# Designing a nanobody against an SH3 domain-containing protein

The target is an SH3 domain-containing protein from Rhabditida: MVLGTALARYHYDATPDEAGGTIITMNEGDELLLLERDMGDGWTRVRHRISNAEGFVPTSYLDCKWYGSSTSR

The starting nanobody, numbered sequentially rather than by an antibody scheme: QVQLVESGGGLVQAGGSLRLSCAASGFTRKGGMTWWYRQAPGKEREWVAAIRRSGGMSWYADSVKGRFTISRDNAKNTVYLQMNSLKPEDTAVYYCNVKKPPEEGGPEEYWGQGTQVTVSA

Structure prediction before any mutation:
Amino acid sequence: MVLGTALARYHYDATPDEAGGTIITMNEGDELLLLERDMGDGWTRVRHRISNAEGFVPTSYLDCKWYGSSTSR
Amino acid sequence: QVQLVESGGGLVQAGGSLRLSCAASGFTRKGGMTWWYRQAPGKEREWVAAIRRSGGMSWYADSVKGRFTISRDNAKNTVYLQMNSLKPEDTAVYYCNVKKPPEEGGPEEYWGQGTQVTVSA
């Protein structure tokens, strides 16, 4: 399930295939689909909108817009 | 000081089992991603399995799916690799690795010293 969208703030190079594709590369300005929230570990799981690659990127490198989030406080 | 220490390696006959441990200390953040890699003599290091310690989501290389299980005990800051149905081709030094997000202090990656696993025919 897609939980929202994000734009990449910065370029991030993933470790090559040795990480089994669990971390992905993104370029500044890339649009991403949000798949899992950061769970206090600094990583957010995303799907790259163009390539469809799925994996983790640094949370601080994203501008996120979460669907249905409540910030009434 | 962040440290990773692998243990649990040894000599086992084909078809046997071993459980490896990766004990972590000195981390300021309790969660994170932990990877297991292995390197056999004369070969490049290869990825084996990974776990997101928060939430317990895990991933496996095709060569070990169904035989290896990665898990964690967050109270002990320890990640385990349960290896079943071992084959001689699983013989390698096994390493655990933690990769930190870029904004945290210290090195971006940490590696243990490795633990030898030898599977005899």

All structures and effects on binding here are computed, and none has been tested by experiment.

1. What does P101K do in the nanobody's CDR3? Predicted affinity decreases, and the starting design remains the parent, the best design so far. Pro101 rests against the target's Gly42 and Trp43, whereas the lysine variant cannot be placed reliably. A compact ring may suit this surface better than a flexible, charged chain.

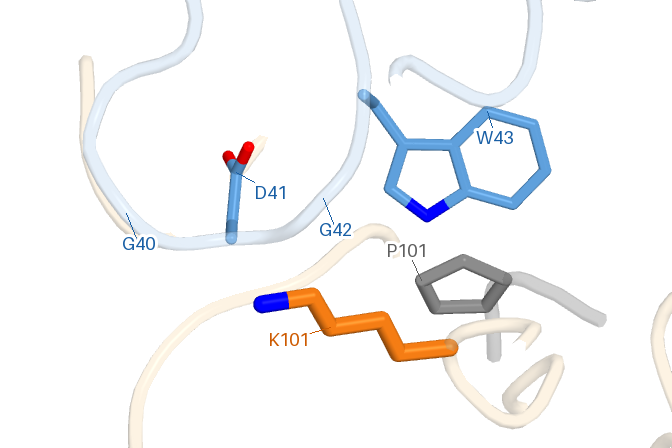
P101K near the target's Gly42 and Trp43, with the old side chain gray, the new one orange and target residues blue. Only one of the repeated predictions is pictured each time, with dashes for its possible hydrogen bonds; the text counts only contacts that most of the models share.

2. How does A50L in CDR2 fare? It ranks higher and becomes the parent. Alanine only grazes the target's Thr22, while leucine lies against both Thr22 and Phe56, probably filling a hydrophobic gap. The binder's Gly32 also gains a backbone hydrogen bond with the target's Asp41.

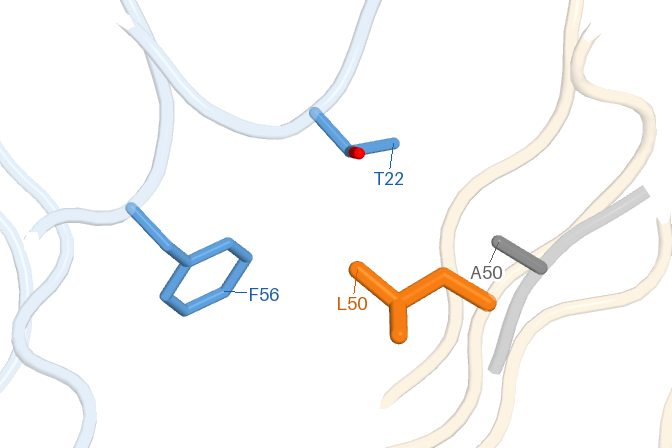
A50L beside the target's Thr22 and Phe56.

3. What about L50F at the same position? Predicted affinity decreases, so leucine stays. Phenylalanine touches the same target residues, Thr22 and Phe56, and the contacts alone do not explain the drop. A rigid ring may fit the space less comfortably than a branched chain.

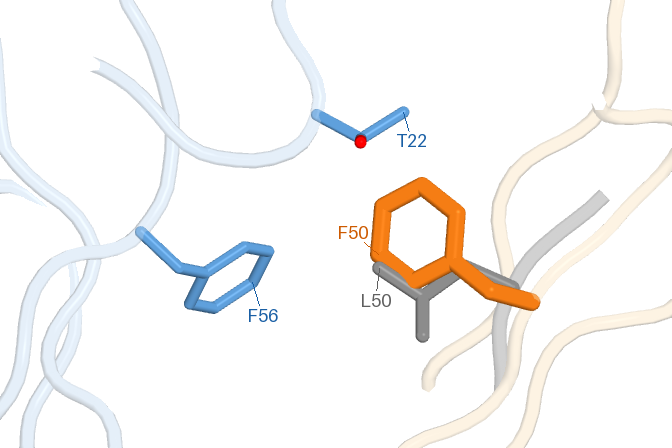
L50F with the target's Thr22 and Phe56.

4. What happens with M33L + E109R, in CDR1 and CDR3? Predicted affinity increases, and both swaps carry forward. Leu33 keeps methionine's packing on the target's Trp43 and Phe56 but leaves Asp41. Glu109 had no lasting contact, whereas Arg109 forms salt bridges with the target's Asp17 and Glu18 and hydrogen-bonds to Thr15. A positive charge plausibly suits this acidic patch, though neither swap is tested alone against this parent.

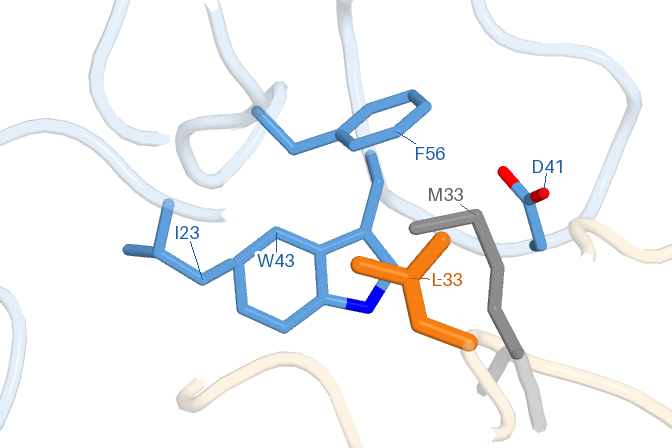
M33L among the target's Ile23, Asp41, Trp43 and Phe56.

5. How does L33V + E103R, again in CDR1 and CDR3, compare? It ranks far lower, and the parent stands. The shorter Val33 touches the target's Trp43 and Asp41 but loses Phe56. Arg103 leans on the target's Tyr61, giving up glutamate's hydrogen bond to Ser60. Either loss, or both, could be responsible.

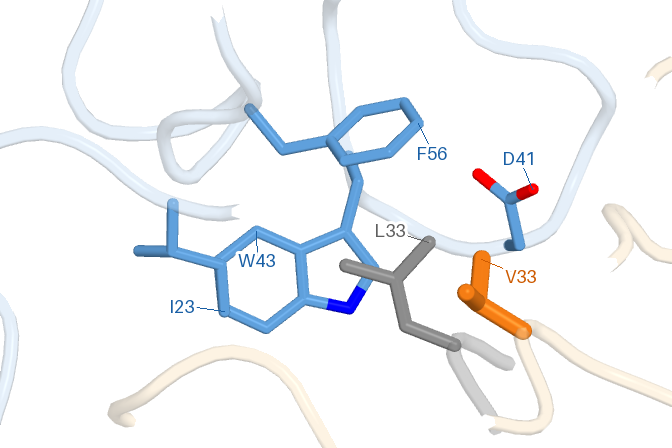
L33V near the target's Asp41, Trp43 and Phe56.

6. What follows from L50W + R109N? Predicted affinity decreases sharply, and neither swap is kept. Trp50 still meets the target's Thr22 and Phe56, but the binder's Trp59 loses contact with Phe56, perhaps through crowding. The short, neutral Asn109 only brushes the target's Thr15 and Glu18, without arginine's salt bridges. The separate costs cannot be told apart.

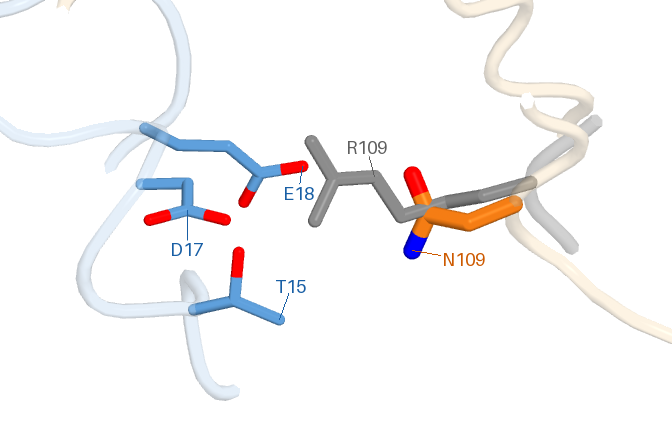
R109N facing the target's Thr15, Asp17 and Glu18.

7. Does R29N in CDR1 make a difference? The ranking is about level, and the parent is retained. Arg29 hydrogen-bonds to the backbone of the target's Gly40, while asparagine finds no consistent partner. The binder's Arg45 also loses its salt bridge to the target's Asp17. Neither contact appears essential here.

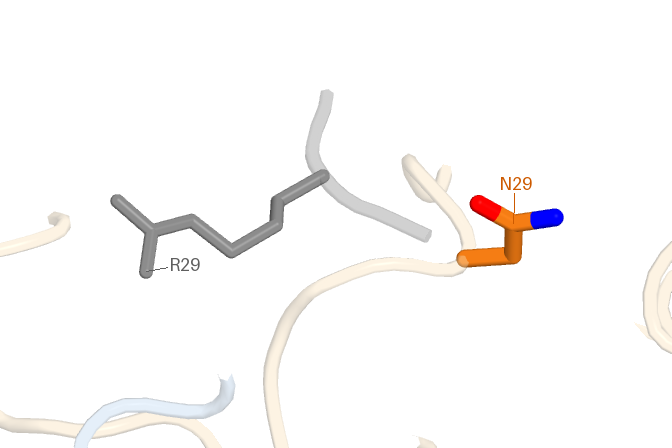
R29N, with the old binder laid onto the new pose and no target residue close enough to draw.

8. Where does R109Y rank? Far lower, so arginine stays. Tyrosine merely skims the target's Thr15 and Glu18, losing the hydrogen bond to Thr15 and the salt bridges to Asp17 and Glu18. This single swap suggests that bulk cannot replace positive charge at the acidic patch.

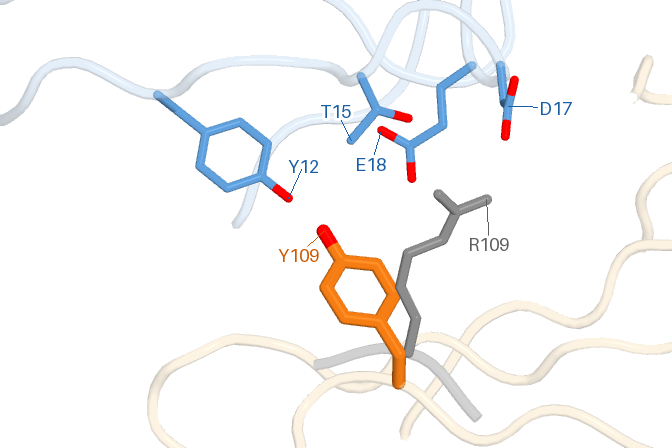
R109Y near the target's Tyr12, Thr15, Asp17 and Glu18.

9. And R109K, which keeps the charge? Predicted affinity decreases, though less than with tyrosine, and the swap is dropped. Lysine preserves the salt bridges to the target's Asp17 and Glu18, but lacks the Thr15 hydrogen bond and the packing against Glu18. Arginine's broad guanidinium group seems to contribute more than charge alone.

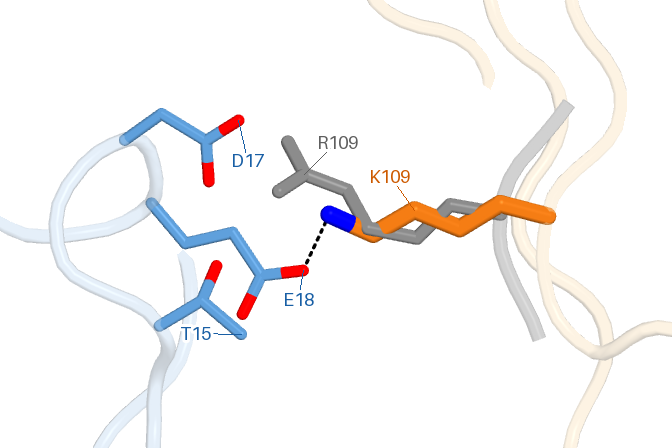
R109K with the target's Thr15, Asp17 and Glu18.

10. What is the effect of W35H + E103Q, in CDR1 and CDR3? The variant ranks lower and is set aside. Trp35 hydrogen-bonds to the target's Thr22 and covers Thr22 and Ile23, while the smaller histidine keeps only the packing on Thr22. Gln103 makes glancing contact with the target's Ser60, where glutamate formed a hydrogen bond. Both swaps thin the interface, so neither can take sole blame.

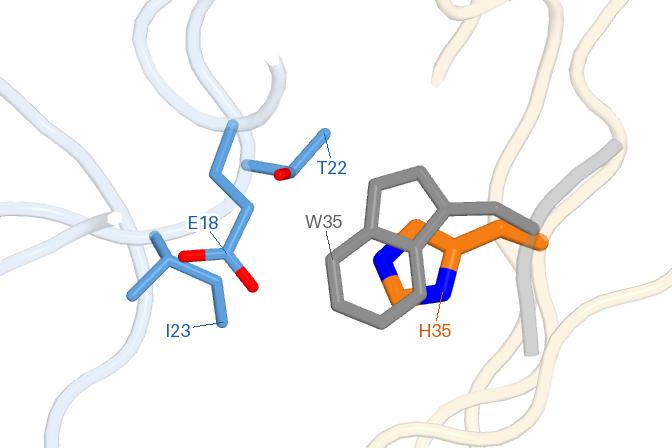
W35H near the target's Glu18, Thr22 and Ile23.

11. What does G31P do in CDR1? Predicted affinity increases, making this variant the parent. Neither glycine nor proline holds a contact with the target. Elsewhere, the binder's Trp47 gains a hydrogen bond to the backbone of the target's Ala19, and the binder's Lys99 loses one to the target's Tyr12. Proline may steady the loop in a useful shape, but the contacts offer no clear explanation.

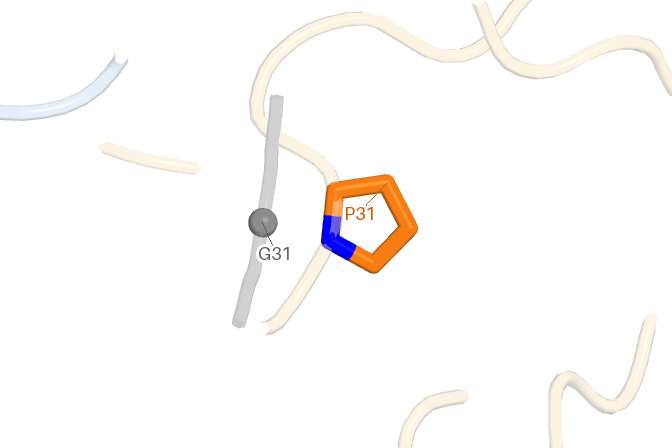
G31P, with no target residue close enough to draw.

12. How does R52L + W59F, both in CDR2, turn out? It ranks far lower, with no dependable pose, and is discarded. Arg52 forms salt bridges with the target's Glu36 and Asp41, hydrogen-bonds to the backbone of Arg37 and Trp43, and lies against Met39 and Phe56. Trp59 rests on the target's Arg45 and Phe56. Leucine cannot supply arginine's polar interactions, a plausible cause, but the paired swap leaves this unproven.

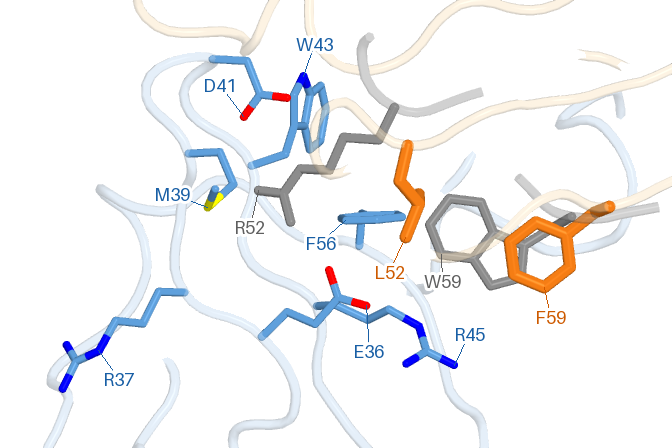
R52L + W59F near the target's Glu36, Asp41, Trp43, Arg45 and Phe56.

13. What does W59E do on its own? Predicted affinity decreases steeply, so tryptophan remains. Glutamate loses the packing on the target's Phe56 and hardly engages Arg45, despite their opposite charges. A negative charge may be unwelcome so close to the target's Glu36 and hydrophobic Phe56.

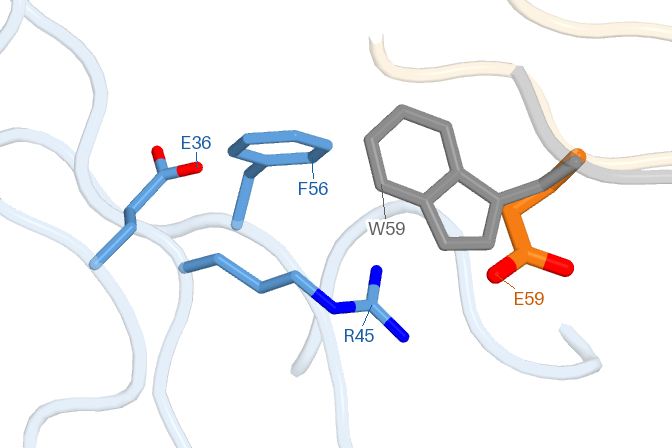
W59E beside the target's Glu36, Arg45 and Phe56.

14. How does R52K compare with the parent? Predicted affinity is about unchanged, and arginine is kept. Lysine retains the salt bridges to the target's Glu36 and Asp41, the backbone hydrogen bond to Trp43 and the packing on Met39 and Phe56, though it loses the bond to Arg37. Unlike position 109, this site appears equally content with either long, positive side chain.

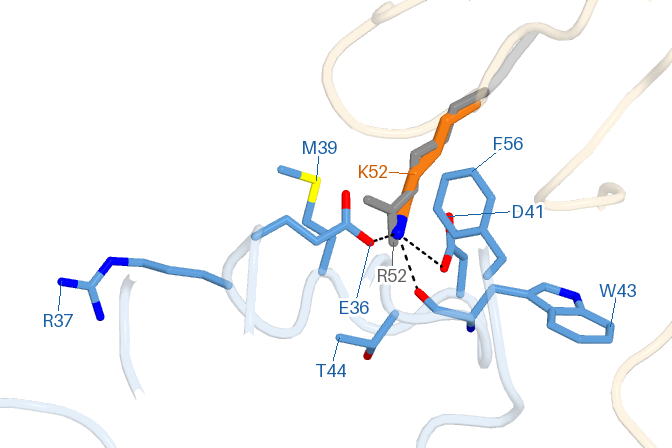
R52K among the target's Glu36, Arg37, Met39, Asp41, Trp43 and Phe56.

15. What comes of P102W in CDR3? The variant ranks lower and is not carried forward. Proline sits against the target's Pro58 and Tyr61, whereas tryptophan lies on Asp41 and Gly42. The binder's Glu103 and Glu108 also lose their hydrogen bonds to the target's Ser60 and Tyr12, respectively. The large ring probably disturbs how the loop is seated.

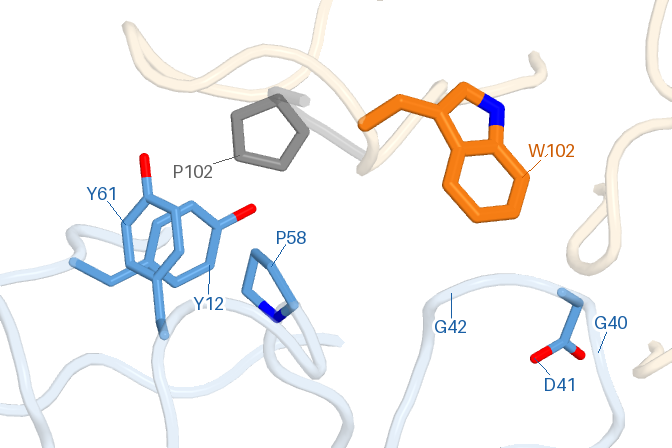
P102W with the target's Asp41, Gly42, Pro58 and Tyr61.

16. Does E108M in CDR3 shift the ranking? Hardly, and the parent stays. Methionine makes only slight contact with the target's Tyr12, to which glutamate hydrogen-bonds. The binder's Lys99 regains its own hydrogen bond to Tyr12, which may compensate.

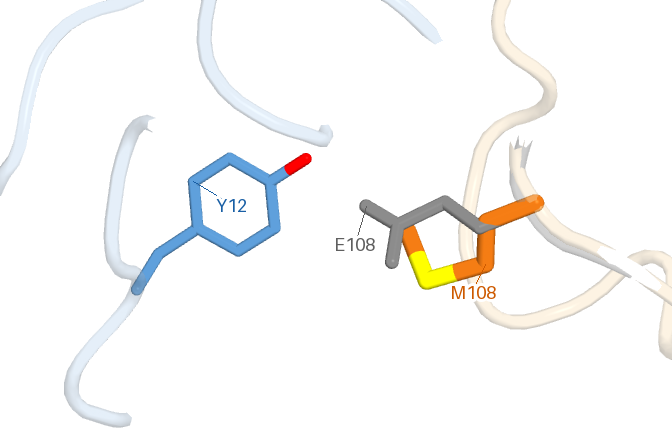
E108M next to the target's Tyr12.

17. What happens with W59T? Predicted affinity holds roughly steady, and the swap is not adopted. Threonine trades tryptophan's packing on the target's Arg45 and Phe56 for a hydrogen bond to Arg45. The binder's Trp47 and Ser54 also gain contacts with the target. A large ring is apparently optional here, which suggests that glutamate's poor showing owes more to charge than to size.

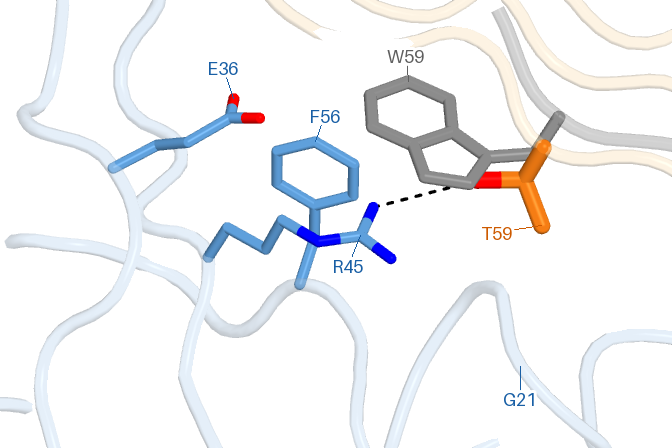
W59T near the target's Glu36, Arg45 and Phe56.

The best design overall is variant 11, which carries G31P + M33L + A50L + E109R. It ranks far higher than the starting design, and its interface is predicted with confidence.

Its sequence is: QVQLVESGGGLVQAGGSLRLSCAASGFTRKPGLTWWYRQAPGKEREWVALIRRSGGMSWYADSVKGRFTISRDNAKNTVYLQMNSLKPEDTAVYYCNVKKPPEEGGPERYWGQGTQVTVSA

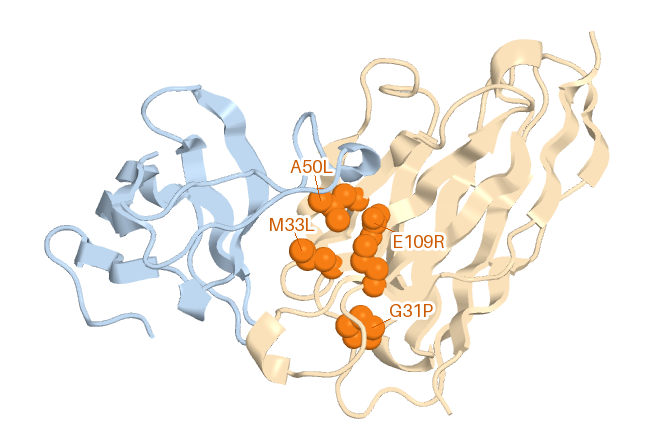
The whole final complex, with the target pale blue, the binder pale orange and side chains that differ from the start as orange spheres.

The predictions favor a binder that covers the target's hydrophobic surface and brings positive charge to its acidic patches. The target's Asp17 and Glu18 are best met by arginine at binder position 109, with lysine second and tyrosine far behind. Its Glu36 and Asp41 accept either arginine or lysine at binder position 52.

Over the target's Thr22, Ile23, Trp43 and Phe56, the favored design uses the binder's Leu33, Trp35 and Leu50. Position 50 has the clearest size preference, with leucine ahead of both alanine and phenylalanine. The binder's Pro101 and Pro102 are worth keeping against the target's Gly42, Trp43, Pro58 and Tyr61, and Pro31 helps without a direct contact. Support for the binder's Leu33, Trp35 and Glu103 is less certain because it comes only from paired swaps.

The binder tolerates asparagine at 29, threonine at 59 and methionine at 108. The predictions argue against an aromatic ring at 50, glutamate at 59, lysine at 101, tryptophan at 102 and a neutral side chain at 109.